Side-chain recognition between a nanobody and a calmodulin-like protein

The target was calmodulin-A-like isoform X1 from the jellyfish Rhopilema esculentum, possibly a single domain of the full protein. The site under study was largely helical and combined nonpolar patches with acidic side chains.

Target sequence: MLDATRREKLSEEQLREFHDAFCAFDRRQAGYILNTDIKQVMRSLGFNPTEQEVDNMCMKVDNDGNGQVDFNEFIDLMLELENPELDQQSYLDTFRAFDNTGKGYIQASLIREILLDVMGQREKDKQHIIRVFQLDKDRKVNFEEFKLMIAST

Starting nanobody (VHH) sequence: QVQLQESGGGLVQPGGSLRLSCAASGSIWIPVLMGWYRQAPGKQREQVATITRRGRTNYADSVKGRFTISRDNAKNTVYLQMNSLKPEDTAVYYCNALSLRPGRGPSSSWGQGTQVTVSS

In silico complex, binder last:
């Protein structure tokens, strides 16, 4: 059963989507899914985690080490993925980290690489950002464009 | 929040070598960018080298050809091999890790720093 604190952090549609994904792997209705299922559950929700990311997920939510993740623990994992607060101060720090020449821009090729890492199997959303921000071209992306693009992910 | 643990600093003679390590933990996300920055007394922190999750590297001009950044995503660890060290490389070296999470803006974490001293 999902507790009220966790329920308050989710929209109705998010809760339904996460519950449907969880139940698809909890076929026996045991109230848990296996650590070995996490990768496929994440992929069904549009993510493409690496094996190390899956291992980190399991370590973070499986406190007793029994290889089982209940729905509350699953929601904790998904909330880490879905945290709604944007850190406005870190946009500039992030841009500067990628703008290693200090000339006020990032090459589109680097941005496309980042999108592959961040958005995984969310191809529709990724292609939309690439199209809107013209990242399929060899261009330079300034800070304001970078902010809007990251906020769109 | 990503937690960063640096190691490998120390005192070395000019021309010597050191290898810095930085292990990241405490988050499910592998950072999209990790890097090394340094700060000498009285100077601003400067970017030394960065590496993306896929291995794309960048180096400050002052260290090109002498320093090599590398990354082991399975261990969530980044390394800086520093060769042909000069007194000008003396600084506190900081590890930085940057994560981008869908729908949740950027997150940046810094290590505590490790001292590198190059002197005769």
């Amino acid at each position: 059963m999902l507790d009220a604190t966790r329920r308050e952090k989710l929209s109705e549609e998010q809760l339904r989507e996460f519950h449907d994904a969880f139940c698809a792997f909890d076929r026996r209705q045991a109230g848990y899914i296996l650590n070995t299922d996490i990768k496929q559950v994440m992929r069904s929700l549009g993510f493409n985690p690496t094996e190390q990311e899956v291992d980190n997920m399991c370590m973070k939510v499986d406190n007793d080490g029994n290889g089982q993740v209940d729905f509350n623990e699953f929601i904790d994992l998904m909330l880490e993925l879905e945290n709604p607060e944007l850190d406005q101060q870190s946009y500039l720090d992030t841009f500067r980290a990628f703008d290693n020449t200090g000339k006020g821009y990032i090459q589109a090729s680097l941005i496309r690489e980042i999108l592959l890492d961040v958005m995984g199997q969310r191809e529709k959303d990724k292609q939309h950002i690439i199209r809107v921000f013209q990242l399929d071209k060899d261009r330079k992306v300034n800070f304001e464009e970078f902010k809007l693009m990251i906020a769109s992910t | 929040q990503v937690q960063l643990q640096e190691s490998g600093g120390g005192l070395v003679q000019p021309g010597g070598s050191l290898r810095l390590s930085c292990a990241a933990s405490g988050s499910i996300w592998i950072p999209v960018l990790m890097g090394w920055y340094r700060q000498a007394p009285g100077k601003q922190r400067e970017q030394v080298a960065t590496i993306t999750r896929r291995g794309r590297t960048n180096y400050a001009d002052s260290v090109k050809g002498r320093f090599t950044i590398s990354r082991d995503n399975a261990k969530n660890t980044v390394y800086l091999q520093m060769n042909s060290l000069k007194p000008e490389d003396t600084a506190v070296y900081y590890c930085n890790a940057l994560s981008l999470r869908p729908g949740r803006g950027p997150s940046s974490s810094w290590g505590q720093g490790t001292q590198v001293t190059v002197s005769s």

All structures were predicted, and the effect of each change on binding was computed from them rather than measured. Residues are numbered sequentially along each chain, without an antibody numbering scheme.

In the starting model, all three binding loops met the target. Ile28 of CDR1 lay against target Met57, Lys60, Glu80 and Leu81. In CDR2, Arg54 and Arg56 formed salt bridges with target Asp117 and Glu113, respectively. CDR3 covered target Ser90, Tyr91, Thr94, Phe98 and Val118. Each step was made from, and compared with, the parent sequence, meaning the best design up to that point.

Step 1. N58W in CDR2 and R101K in CDR3 left the modelled interface essentially unchanged. Trp58 kept contact with target Asn100 but gave up the hydrogen bond made by Asn58, while framework Gln47 gained one to the same residue, possibly in compensation. Arg101 had no stable partner, and Lys101 only grazed the target. The parent sequence was retained.

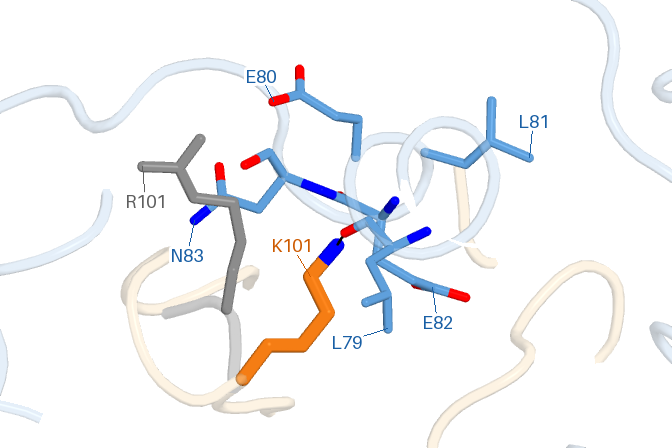
R101K near target Glu80, Glu82 and Asn83, with the old side chain in gray, the new one in orange and target residues in blue. Dashes in these pictures mark polar contacts in a single prediction; the description keeps to bonds found in a majority of the models.

Step 2. With I28R in CDR1 and R56Y in CDR2, the modelled interface deteriorated. The variant could not be placed reliably, so only the old contacts offered clues. One replacement put a charge where isoleucine had met target Met57 and Leu81. The other removed the arginine that had paired with target Glu113 and hydrogen-bonded to Ser109. Either could have been costly, and neither was kept.

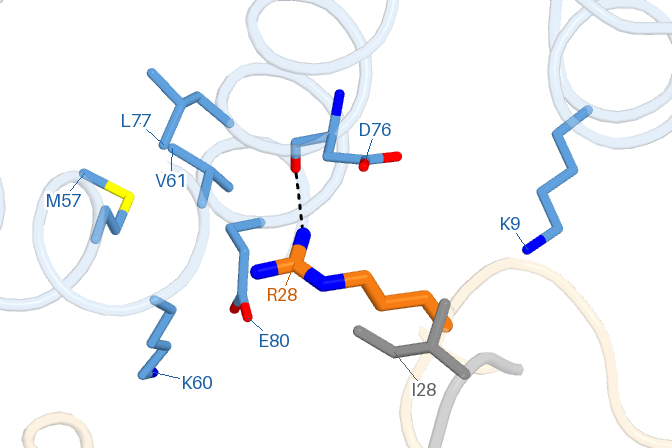
I28R, shown with target Met57, Lys60, Leu77 and Glu80.

Step 3. R53S and N58W in CDR2 were combined with L98V in CDR3, and the modelled interface improved greatly. Arg53 had simply rested against target Asp117, whereas the short serine offered it a hydrogen bond. Val98 still met target Thr94 but no longer reached Phe98, which was now contacted by binder Val32. Binder Trp29 also gained contact with target Glu80. Trp58 and Gln47 engaged target Asn100 as in step 1, whose neutral result suggested that the gain owed more to the other two replacements, although neither was tested alone. This variant became the parent sequence.

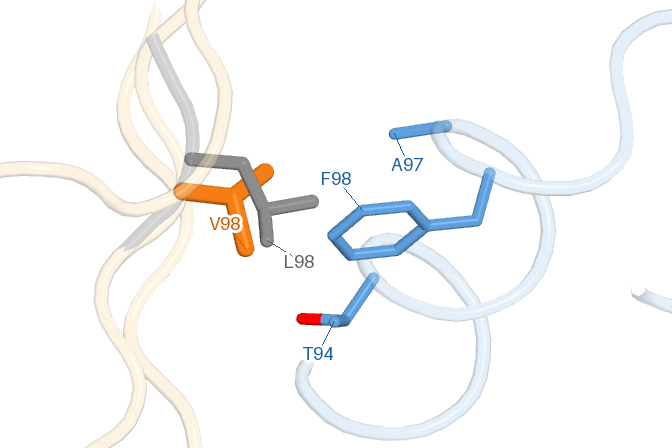
L98V beside target Thr94, Ala97 and Phe98.

Step 4. After I28N in CDR1 and S53V and W58L in CDR2, the modelled interface deteriorated sharply, and the variant was discarded. No dependable binding arrangement emerged. In the parent sequence, Ile28 had nestled against target Met57, Leu77 and Leu81, nonpolar surroundings that probably suited an amide poorly. Valine also lacked the hydroxyl through which Ser53 had bonded to target Asp117, and leucine offered Asn100 less surface than tryptophan had.

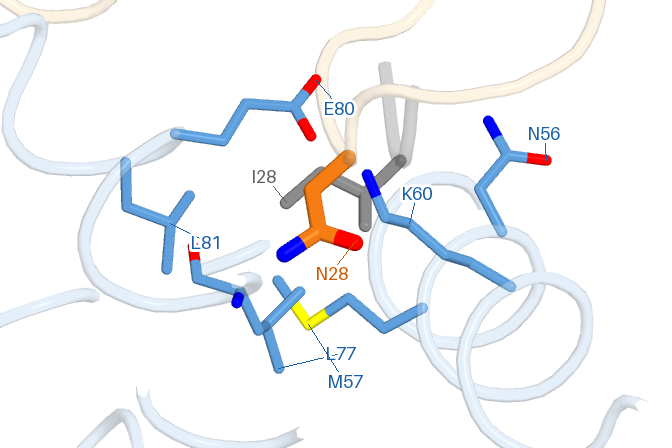
I28N, with the variant superimposed on the earlier design's pose among target Asn56, Met57, Leu77 and Leu81.

Step 5. The CDR1 replacements I28F and W29Y were joined by R54A in CDR2. The modelled interface deteriorated, and the parent sequence stood. Phe28 found nonpolar partners in target Met42, Phe47, Pro49, Met57 and Leu81, but Tyr29 lost the tryptophan's contacts with Glu80 and Leu81. Ala54 retained only target Glu113, giving up Leu116 and the salt bridge to Asp117. Hydrogen bonds from binder Gly26 and Arg104 also disappeared. The new aromatic packing apparently could not offset these losses.

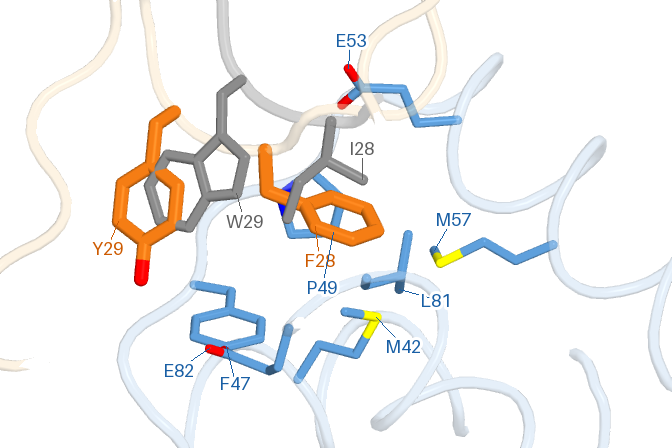
I28F and W29Y with target Met42, Phe47, Pro49, Met57 and Leu81.

Step 6. When S53A and R54S in CDR2 accompanied G105D in CDR3, the modelled interface deteriorated. Asp105 did more than glycine had, touching target Leu86 and hydrogen-bonding to Tyr91 and the backbone of Asp87. However, CDR2 lost both its hydrogen bond and its salt bridge to target Asp117, although Ser54 bonded to Glu113. Binder Trp29, Val32 and Leu100 also lost packing. Releasing Asp117 plausibly contributed to the decline, and the replacements were dropped.

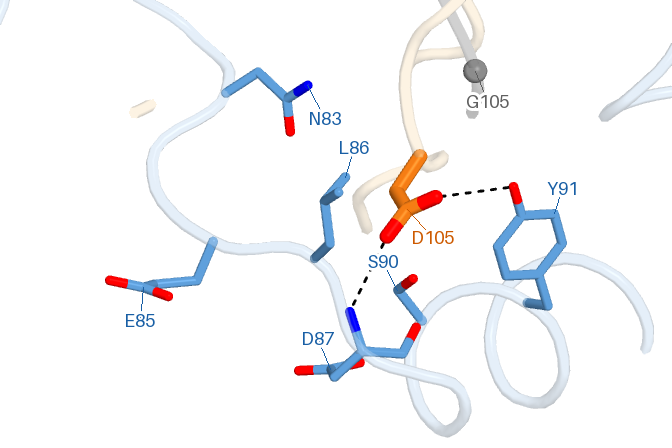
G105D near target Leu86, Asp87, Ser90 and Tyr91.

Step 7. T52Y in CDR2, made with G105I and P106A in CDR3, caused the modelled interface to deteriorate. Thr52 had hydrogen-bonded to target Glu113; the larger tyrosine reached Phe98, Ile114 and Asn100 instead, and nearby binder Arg54 lost its packing against Glu113 and Leu116. Ile105 picked up target Leu86, but Ala106 kept only Thr94 of the patch the proline ring had covered, leaving Ser90 and Tyr91. The contacts surrendered seemed to outweigh the gains, including new ones in CDR1, and the parent sequence remained.

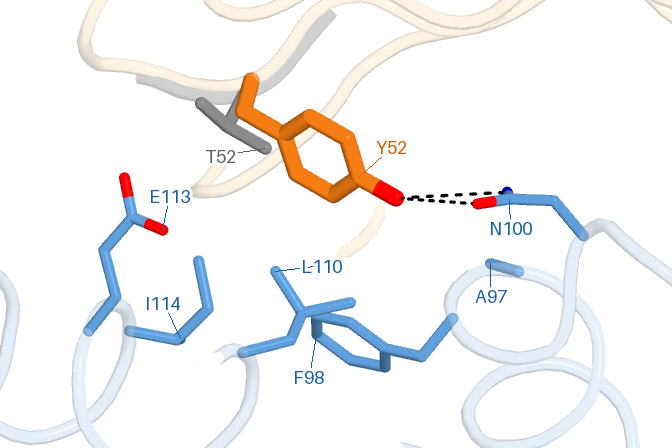
T52Y among target Phe98, Asn100, Glu113 and Ile114.

Step 8. S27Y in CDR1 was paired with N96V in CDR3, and the modelled interface deteriorated. The bulky tyrosine did not reproduce the serine's hydrogen bond to target Glu80, while position 96 had little contact before or after. The nanobody shifted, bringing its Ile30 to target Gly46 and Asn48 and taking its Trp29 off Glu80 and Leu81. Which replacement drove the movement was unclear, and both were set aside.

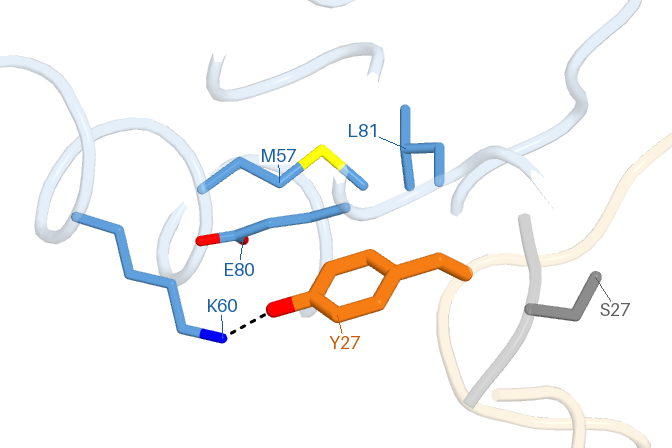
S27Y with target Met57, Lys60, Glu80 and Leu81.

Step 9. The next variant carried S53T and R56G in CDR2 and G103Y in CDR3. Its modelled interface deteriorated, so it was not adopted. Threonine preserved the hydrogen bond to target Asp117, making it the least likely cause. Gly56 had no side chain to pair with target Glu113 or cover Leu110. Tyr103 reached target Gln14, but the backbone hydrogen bond from Gly103 to target Thr153 was gone.

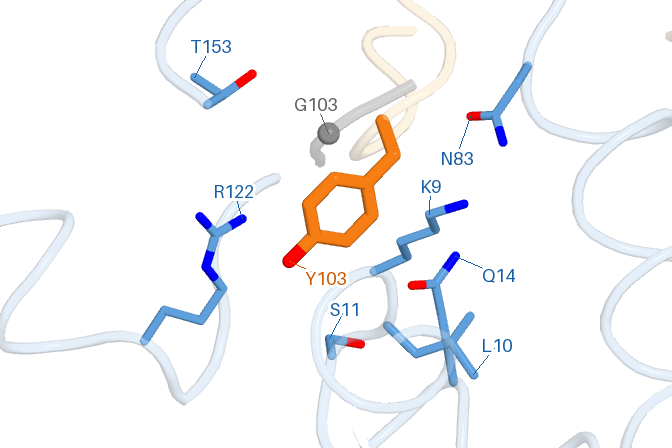
G103Y, with the old binder superimposed on the new pose near target Gln14, Asn83, Arg122 and Thr153.

Step 10. One replacement was made in each loop, I28H, T50S and G103T, and the modelled interface deteriorated. The binder moved, leaving His28 without a lasting partner and Trp29 away from target Glu80 and Leu81. Thr103 lost the backbone bond to target Thr153, while position 50 stayed peripheral. A more polar ring in place of Ile28 may have loosened CDR1 from its nonpolar patch. Nothing was carried forward.

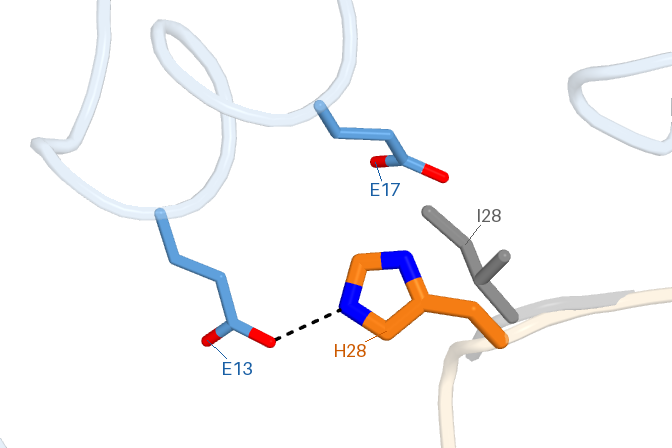
I28H, with the old binder overlaid on the new pose and target Glu13 and Glu17 drawn.

Step 11. Following S53H in CDR2 and R101T and R104Y in CDR3, the modelled interface held roughly level. His53 touched target Asp117 without the serine's hydrogen bond, and Thr101 no longer met Asn83. Tyr104 kept none of the arginine's contacts with target Phe47, Leu81, Glu82 and Asn83. The binder also shifted, drawing Ile28 off target Met57 and Leu81. The contacts did not explain why these losses cost so little. The parent sequence was kept.

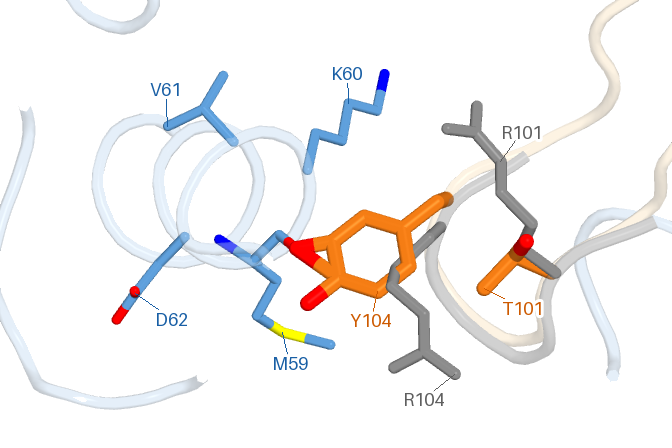
R104Y and R101T, with the old binder overlaid on the new pose and target Met59, Lys60, Val61 and Asp62 drawn.

Step 12. Within CDR3, L100I, G103R and S107L together improved the modelled interface. Ile100 retained the leucine's nonpolar contacts with target Val118 and Ile150 but not Ile114. Arg103 exchanged the backbone bond to target Thr153 for glancing contacts, and position 107 had no consistent partner as either residue. The gain was not evident from the contacts, though a change in the loop's preferred shape was one possibility. All three replacements entered the parent sequence.

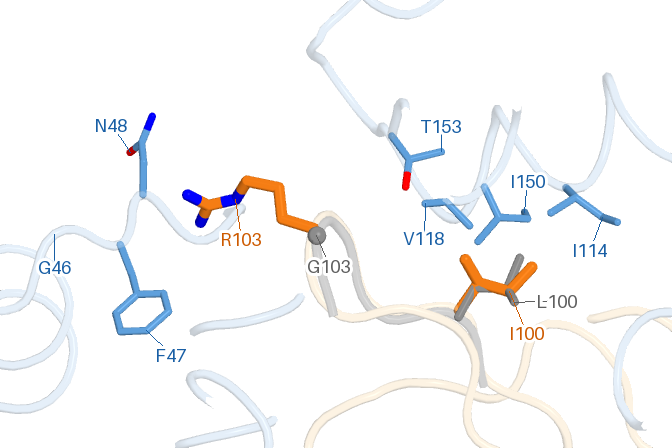
L100I and G103R with target Phe47, Ile114, Val118, Ile150 and Thr153.

Step 13. With S27T in CDR1 and P106H in CDR3, the modelled interface deteriorated severely. Position 27 went from slight contact with target Glu80 to none that persisted. His106 still covered target Ser90, Tyr91 and Thr94 and even added hydrogen bonds to them, although binder Val32 lost target Phe98. Proline restricts the backbone, so its removal here and in step 7 may have cost CDR3 a useful rigidity. The parent sequence was left as it was.

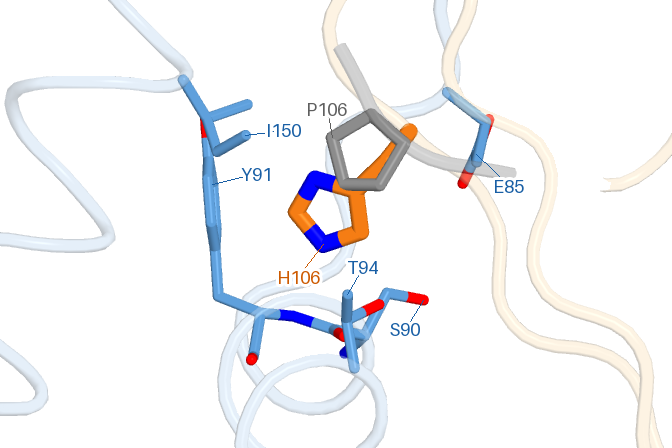
P106H against target Ser90, Tyr91 and Thr94.

Step 14. S99I and S108L were introduced into CDR3, and the modelled interface improved. Leu108 lay against target Asp93, which serine had only brushed, while position 99 remained without a regular partner. The binder settled differently: its Ile28 and Trp29 gained target Phe47, and the backbone of Ser27 bonded to target Glu53. The benefit may therefore have been partly indirect, arising from a better seat for CDR1. The variant became the parent sequence.

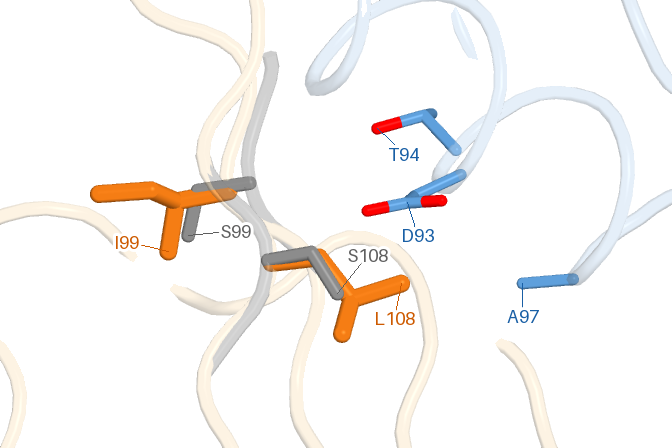
S108L and S99I, with the old binder superimposed on the new pose near target Asp93, Thr94 and Ala97.

Step 15. V98D and R103I, both in CDR3, made the modelled interface deteriorate greatly. Asp98 hydrogen-bonded to target Thr94, but it brought a carboxylate to a position that had accommodated leucine and valine, probably at a cost in lost hydration. Ile103 removed a positive charge close to target Arg122, yet any relief was insufficient. The binder shifted, its Ser27 losing target Glu53 and its Ile28 losing Phe47 and Leu81. Both replacements were rejected.

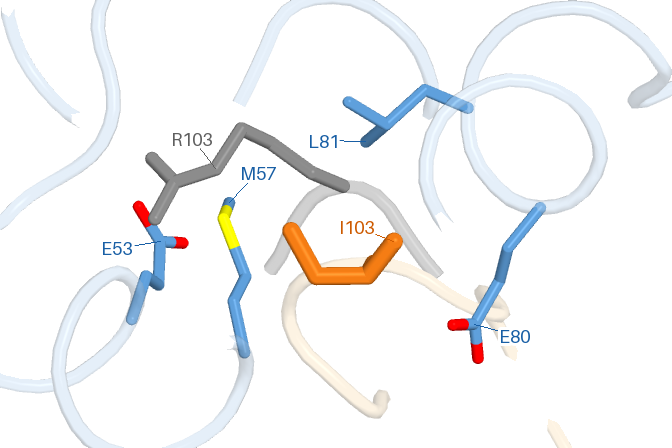
R103I, with the old binder overlaid on the new pose and target Glu53, Met57, Glu80 and Leu81 drawn.

The best design was that of step 14, carrying R53S, N58W, L98V, S99I, L100I, G103R, S107L and S108L. Its modelled interface was greatly improved over the start and was predicted with moderate confidence.

Final sequence: QVQLQESGGGLVQPGGSLRLSCAASGSIWIPVLMGWYRQAPGKQREQVATITSRGRTWYADSVKGRFTISRDNAKNTVYLQMNSLKPEDTAVYYCNAVIIRPRRGPLLSWGQGTQVTVSS

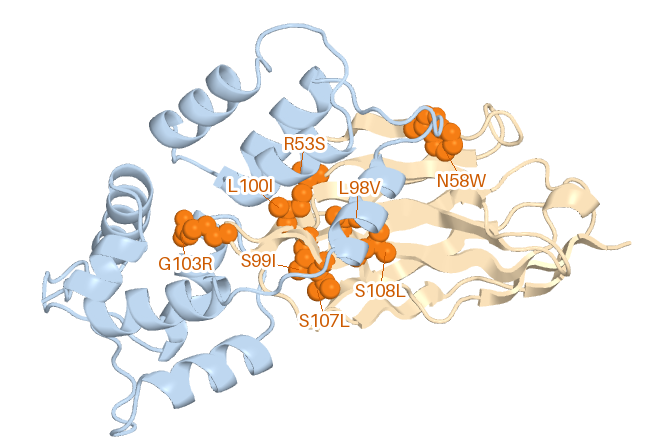
The final complex, with the target in pale blue, the binder in pale orange and side chains that differ from the start as orange spheres.

Because replacements always came in groups, preferences at single positions remained inferences. In CDR1, the predictions favored a small Ser27 beside nonpolar Ile28 and Trp29, which covered target Phe47 and Leu81, while Val32 and Leu33 covered target Phe98. In CDR2, they favored hydrogen-bond donors and positive charge facing target Glu113 and Asp117: short hydroxyl side chains at 52 and 53, and arginines at 54 and 56. Trp58 and framework Gln47 met target Asn100. In CDR3, they favored aliphatic residues at 98, 100 and 108, against target Thr94, Val118 and Asp93 respectively, and proline at 106 over target Ser90, Tyr91 and Thr94.

The predictions disfavored variants that put polar or aromatic residues at 28, enlarged 27, 52 or 105, removed Arg54 or Arg56, placed an acid at 98 or replaced Pro106. New hydrogen bonds or packing at one position were often not enough when established contacts were lost elsewhere.